A binder to this site on the bacterial thioredoxin domain-containing protein EC-YbbN had to cover hydrophobic side chains on a largely helical surface while accommodating the charged residues among them. Burying hydrocarbon is generally favorable, but burying a charge without a partner is costly.

Target: MKKPDQLRKQAREQHLSGNTKDAIILLTEAISSDPSNVLVALDMVQIFLDINELEQAEALFNRLPDSAQKSEMGVSIASQLNFKQLAQNTAGMAVLQAQVLKSPDNYQANFDLALCLFAQHEVEQGMEKLFFIQENNPDFKEGAAKEMIGLICNMLANTNPKESGVYRRRLANLN

Starting antibody Fv: VH: QVQLVQSGAEVKKPGASVKVSCKAFGYTFTSFDIHWVRQAPGQGLEWVGWIDSEDGETNYAQKFQGRVTMTRDTSISTAYMELSRLRSDDTAVYYCARDLGLGLGFNIWGQGTMVTVSS VL: DIQMTQSPSSVSASVGDRVTIACRASESTSSFLNWYQQRPGKAPQLLIYANFILKSGVPSRFSGSGSGTDFTLTINSLQPEDFATYYCQQDHGGTYTFGGGTKLEIK

A model of the two together, with the target as the first chain:
Amino acid sequence: MKKPDQLRKQAREQHLSGNTKDAIILLTEAISSDPSNVLVALDMVQIFLDINELEQAEALFNRLPDSAQKSEMGVSIASQLNFKQLAQNTAGMAVLQAQVLKSPDNYQANFDLALCLFAQHEVEQGMEKLFFIQENNPDFKEGAAKEMIGLICNMLANTNPKESGVYRRRLANLN
Amino acid sequence: QVQLVQSGAEVKKPGASVKVSCKAFGYTFTSFDIHWVRQAPGQGLEWVGWIDSEDGETNYAQKFQGRVTMTRDTSISTAYMELSRLRSDDTAVYYCARDLGLGLGFNIWGQGTMVTVSS
Amino acid sequence: DIQMTQSPSSVSASVGDRVTIACRASESTSSFLNWYQQRPGKAPQLLIYANFILKSGVPSRFSGSGSGTDFTLTINSLQPEDFATYYCQQDHGGTYTFGGGTKLEIK
Repeated sequence: MKKPDQLRKQAREQHLSGNTKDAIILLTEAISSDPSNVLVALDMVQIFLDINELEQAEALFNRLPDSAQKSEMGVSIASQLNFKQLAQNTAGMAVLQAQVLKSPDNYQANFDLALCLFAQHEVEQGMEKLFFIQENNPDFKEGAAKEMIGLICNMLANTNPKESGVYRRRLANLN
Repeated sequence: QVQLVQSGAEVKKPGASVKVSCKAFGYTFTSFDIHWVRQAPGQGLEWVGWIDSEDGETNYAQKFQGRVTMTRDTSISTAYMELSRLRSDDTAVYYCARDLGLGLGFNIWGQGTMVTVSS
Repeated sequence: DIQMTQSPSSVSASVGDRVTIACRASESTSSFLNWYQQRPGKAPQLLIYANFILKSGVPSRFSGSGSGTDFTLTINSLQPEDFATYYCQQDHGGTYTFGGGTKLEIK
């Protein structure tokens, strides 16, 4: 049994219970015991992402070796960082939700809301916004919805290939 | 039980060299970088440089470039800092510190070594 | 080189007071900011790391905040054992910089 794996489990439990600072302390203890265990550092990056400390998450992630950054977890983290950056340039989740409620056909608001949903790991909800655009205005910003659906499918192909395939077939059936 | 233990105080004349040792206990020496930080009497902390304890790569503050040499001996878990061409303003307490890595700070410090440079 | 400026350089306060110490980097490096406490005659000790995380065993009256170039250390309900000098520190591209220090004196 690995001591770092026990500390990672305890840290996840603390984080999910709202004790995020205690979770980071436990992960720091795990680094002190075995700094070669990159999964500990990736967990710490994920916690910074979850609490919207983007600068700290990016700083830590960029210090990790290529093997960690290119791992399954590392690729997921890199994708989250990218979408959180994109979402920062929008009106924000609350404003966008109100805009879509008021005007469901506001394609820009639906697209920006999808970016915010992807930034929060809400892939299914974000994809529904993109498919709404693609079904009703496929020429929106020169095909931006189709392009983004493709990018999400490529991301999913490595982690959830069945889900990726479902979305690819759905897109193909539209044209 | 994790600790860094430094060599004893040194009195040197201007122009001489000093070599301070820092021995690690209770952890895997090659897993963490060792930093050297000095503090002149009544003054703040000044970073001198670091050494990668595994491969011996070093990086020195520009102020000390050409006068400082950091080495280590992995067989006895010991880091060294040698400062040459000493002058009176090198009088300071010299600390070694273990870098946790990833920008997370220096979590273990040695007790310090007083180096006095006087004629 | 990047410089770290601390203010004030010294402060006198009473037990129970709230004290705030500022640290400013000359430019943003997207690096963690760490705080150290040094009691008279002792080696420095890590107090706060990653801007706001208390090292294990540090009392909850200490807190850190800030990002970019502007960071603060706050001590709520000051205690006599908090008499010390406080230093901020950042890693800037493989070089390391300490602030000038803030000496906290208890009235």

All structures and binding effects described here were computed rather than measured. Binder residues carry H: or L: for the heavy or light chain, target residues have no prefix, and numbering is sequential along each chain.

In the starting model, the heavy-chain loops lay against Ile31, Ser32, Pro35, Met44 and Leu60. The light chain covered Ile24, Phe48 and their neighbors, and formed a salt bridge with Arg63.

## Step 1: H:L104I

H:Leu104, in CDR-H3, rested against Met44. The model indicated that H:L104I greatly weakened the interface, and it gave no reliable pose. Isoleucine branches closer to the backbone, which may have suited the loop poorly in its starting sequence.

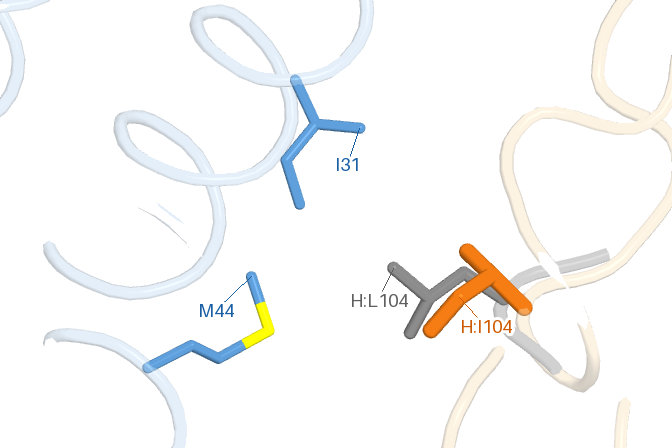
H:L104I is laid onto the earlier pose beside Ile31 and Met44, with the old side chain gray, the new one orange and target residues blue. Only one of the repeated predictions is pictured each time, with dashes for its possible hydrogen bonds; some don't hold up in repeat predictions, and the text doesn't count them.

## Step 2: L:I53V

L:Ile53, in CDR-L2, touched Lys21 and Ile24. With L:I53V, the binder was predicted to hold the target more loosely. Its placement was uncertain, but valine, one carbon smaller, probably covered this patch less fully.

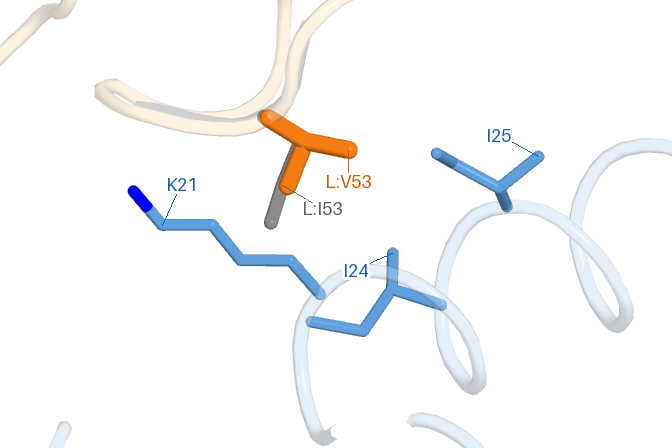
L:I53V is shown with Lys21, Ile24 and Ile25.

## Step 3: H:L102Y

H:Leu102, in CDR-H3, leaned on Leu60. In predicted binding, H:L102Y outperformed the running best, and it was carried forward.

The tyrosine kept Leu60 and reached Ile31, Ala41, Arg63 and Leu64. It hydrogen-bonded to the backbone of Pro35, while its own backbone bonded to Arg63. The gain plausibly came from a broad ring covering nonpolar surface, with a hydroxyl that found a polar partner.

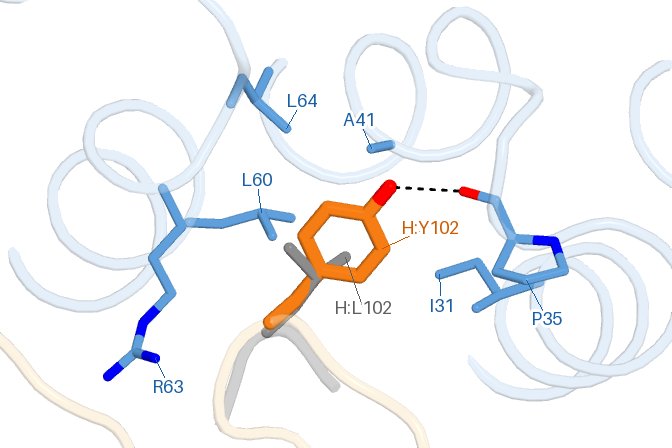
H:L102Y is shown among Ile31, Pro35, Ala41, Leu60, Arg63 and Leu64.

## Step 4: L:L33F

L:Leu33, in CDR-L1, had no lasting contact with the target. L:L33F was expected to come out behind the running best. Phenylalanine made none either, so contacts did not explain the loss, though its bulk may have disturbed the loop's support.

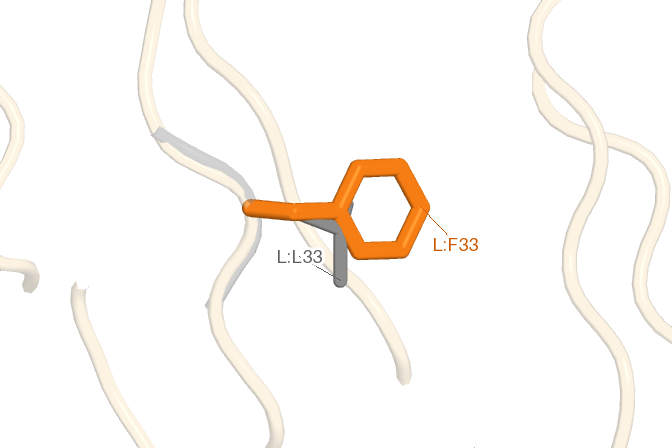
L:L33F is shown with no target residue close enough to draw.

## Step 5: L:D91E

L:Asp91, in CDR-L3, formed the salt bridge with Arg63. In this binder, L:D91E sharply reduced computed binding and left no dependable pose. Glutamate keeps the charge but adds a methylene, which suggested that reach mattered as well as charge.

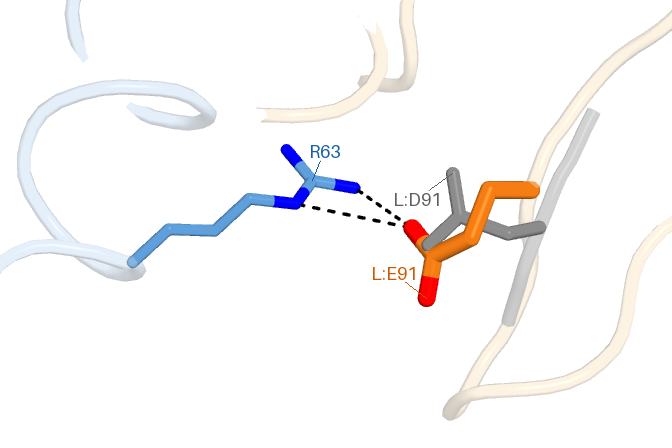
L:D91E is shown beside Arg63.

## Step 6: L:I53V and L:Y96W

L:Ile53 now touched Ile24, while L:Tyr96 in CDR-L3 had no steady partner on the target. According to the model, L:I53V with L:Y96W weakened the interface.

Valine still met Ile24, and tryptophan found no lasting contact. Arg63 gained packing from L:Asp91 but lost it from H:Tyr102. Given step 2, the valine could have accounted for the decline.

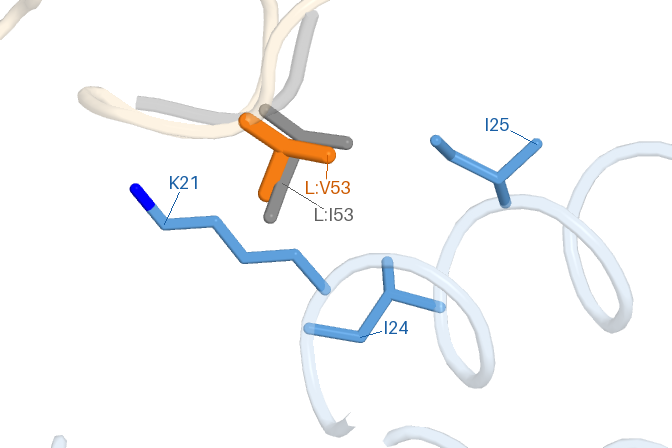
L:I53V, one mutation of the pair, is shown with Lys21, Ile24 and Ile25.

## Step 7: H:G103E

H:Gly103, in CDR-H3, grazed Arg63. Once H:G103E was introduced, predicted binding was far looser, and the binder could not be placed reliably. Glutamate might have paired with the arginine, but the loop apparently needed glycine's small size or backbone freedom.

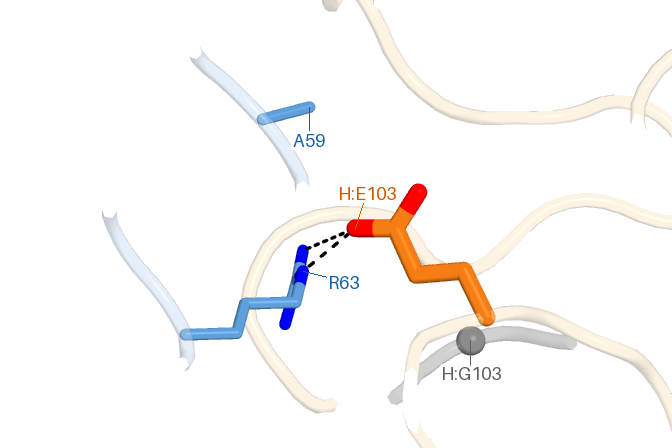
H:G103E is shown with Ala59 and Arg63.

## Step 8: L:A50K

L:Ala50, in CDR-L2, brushed Phe48 and Gln56. Modelled binding of L:A50K fell far short of the running best, with no convincing pose. A long, charged side chain was probably hard to accommodate beside the hydrophobic Phe48.

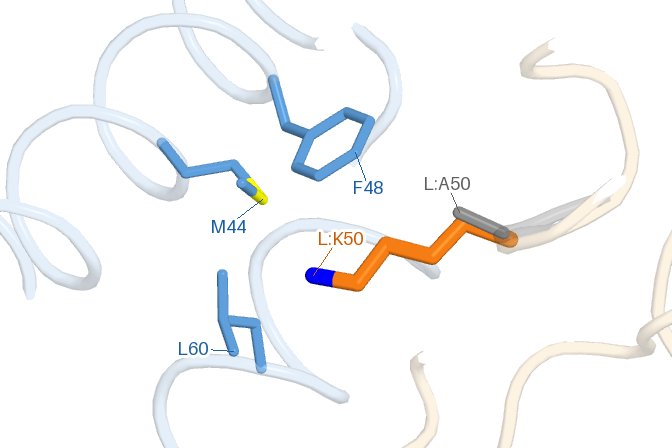
L:A50K is laid onto the earlier pose near Met44, Phe48 and Leu60.

## Step 9: H:G103A

H:G103A added only a methyl group to the glycine that skimmed Arg63. The variant was expected to finish far behind the running best, and its pose was unresolved. Since alanine and glutamate both fared badly, crowding or backbone strain seemed a likelier cause than charge.

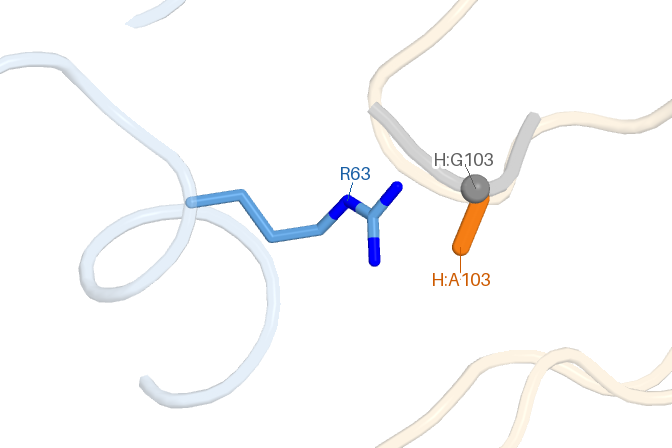
H:G103A is shown beside Arg63.

## Step 10: L:A50G and L:D91Y

L:Ala50 lightly touched Phe48 and Gln56, and L:Asp91 paired with Arg63. Together, L:A50G and L:D91Y greatly reduced predicted binding, and no trustworthy pose emerged. Removing the arginine's counter-charge was a plausible cause, but its effect could not be separated from that of the lost methyl group.

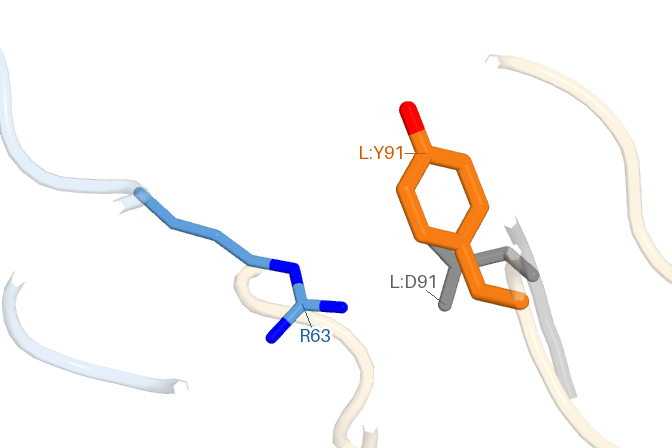
L:D91Y is shown beside Arg63.

## Step 11: L:F32P and L:I53V

L:Phe32, in CDR-L1, lay across Phe48, Gln56, Ala59 and Leu60, while L:Ile53 met Ile24. The model found that L:F32P with L:I53V severely weakened the interface, and it settled on no clear pose. The loss exceeded that from valine alone, perhaps because proline removed a broad aromatic surface and constrained the backbone.

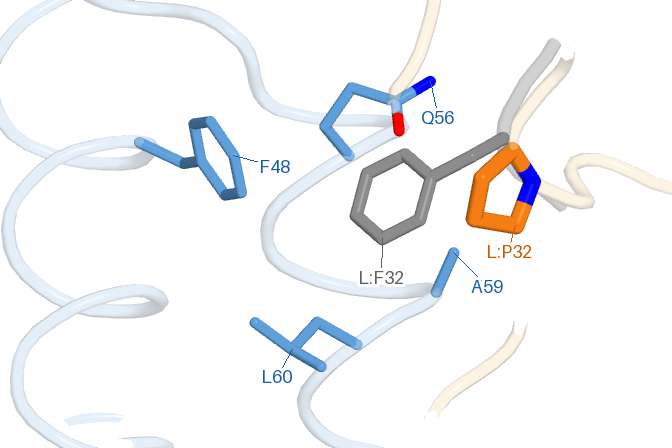
L:F32P is shown with Phe48, Gln56, Ala59 and Leu60.

## Step 12: H:L104I, H:N107G and L:G93K

In CDR-H3, H:Leu104 now only grazed Ile31, and H:Asn107 brushed Ser32. L:Gly93, in CDR-L3, had no steady contact. With H:L104I, H:N107G and L:G93K, the binder was predicted to bind more tightly, and all three were kept.

H:Ile104 lightly touched Met44, Leu60 and Arg63, L:Lys93 skimmed Arg63, and H:Gly107 made no lasting contact. H:Leu100 shifted its packing from Ile31 and Ser32 to Thr28, and its backbone hydrogen-bonded to Ser32. L:Ser28 gained a hydrogen bond to Glu55, while L:Ser31 lost one to Arg63. The accompanying mutations may have let CDR-H3 resettle around the isoleucine disfavored in step 1, but no single mutation could be credited.

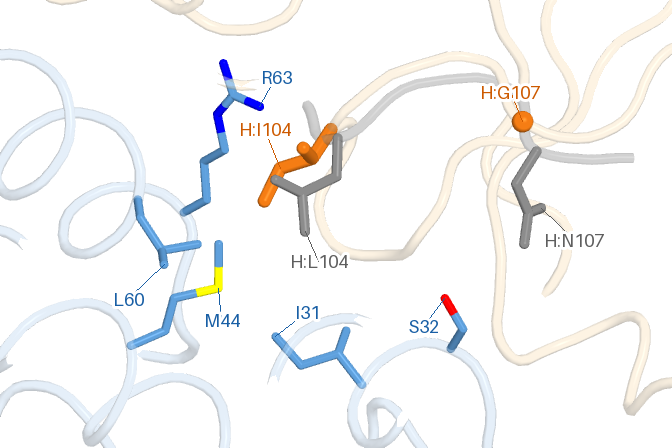
H:L104I and H:N107G are shown with Ile31, Ser32, Met44, Leu60 and Arg63.

## Step 13: L:T29S and L:Y96W

L:Thr29, in CDR-L1, made glancing contact with Glu55, as L:Tyr96 did with Arg63. In computed binding, L:T29S with L:Y96W surpassed the running best, and both were retained.

Serine still grazed Glu55, and tryptophan had no steady contact. The backbone of H:Gly103 gained a hydrogen bond to Arg63, and Glu55 exchanged its bond with L:Ser28 for one with the L:Gly68 backbone. The benefit seemed indirect and could not be assigned to either mutation.

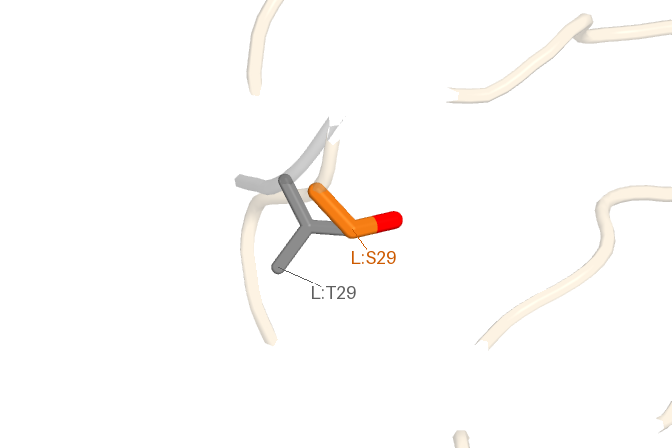
L:T29S is shown with no target residue near enough to draw.

## Step 14: H:S31K, H:G101Y and H:Y102F

H:Ser31, in CDR-H1, rested on Pro35, and H:Gly101 brushed Ile31. H:Tyr102 covered its broad patch and bonded to the Pro35 backbone. The combination of H:S31K, H:G101Y and H:Y102F was expected to trail the running best by a wide margin, and it yielded no reliable pose. The lost hydroxyl, the bulk replacing glycine and the new charge could each have contributed.

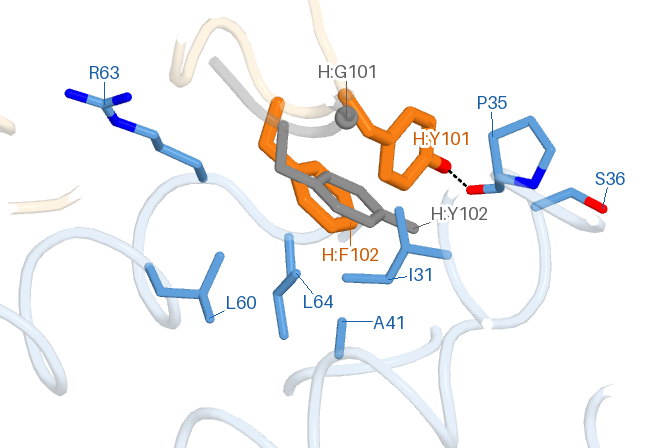
H:Y102F and H:G101Y are shown with Ile31, Pro35, Ser36, Ala41, Leu60, Arg63 and Leu64.

## What the predictions favored

The best design came from step 13 and carried H:L102Y, H:L104I, H:N107G, L:T29S, L:G93K and L:Y96W. Its predicted binding was far better than that of the start, with moderate confidence in the modelled interface.

Final design: VH: QVQLVQSGAEVKKPGASVKVSCKAFGYTFTSFDIHWVRQAPGQGLEWVGWIDSEDGETNYAQKFQGRVTMTRDTSISTAYMELSRLRSDDTAVYYCARDLGYGIGFGIWGQGTMVTVSS VL: DIQMTQSPSSVSASVGDRVTIACRASESSSSFLNWYQQRPGKAPQLLIYANFILKSGVPSRFSGSGSGTDFTLTINSLQPEDFATYYCQQDHKGTWTFGGGTKLEIK

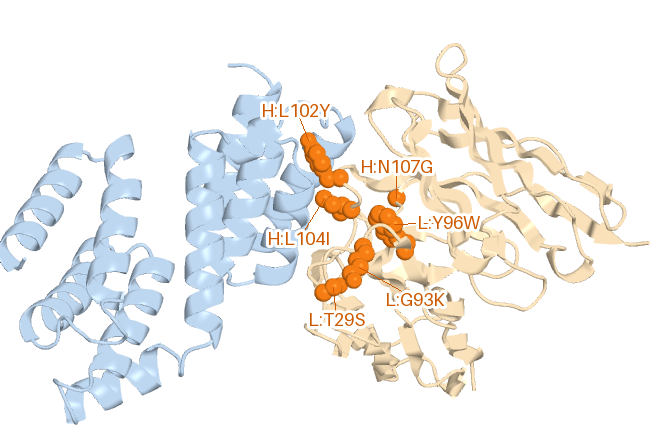
The final complex is shown with the target pale blue, the binder pale orange and side chains that differ from the start as orange spheres.

The predictions favored aromatic cover of the hydrophobic surface: H:Tyr102 between Ile31 and Leu64, with a hydroxyl for the Pro35 backbone, and L:Phe32 and L:Phe52 around Phe48. Beside Ile24, they preferred isoleucine to valine at L:53. Arg63 was best served by the short carboxylate of L:Asp91 and the backbone of H:Tyr102 and H:Gly103. Hydrogen bonds from L:Tyr49 to Thr28, L:Ser30 to Glu58 and the L:Gly68 backbone to Glu55 added polar contacts, although those positions were never varied.

The changes to avoid were a side chain at H:103, a longer residue at L:91, lysine at L:50, phenylalanine at L:33 and probably proline at L:32. Isoleucine at H:104 was favored only alongside other mutations, so a residue's predicted worth on this surface could depend on the loops around it.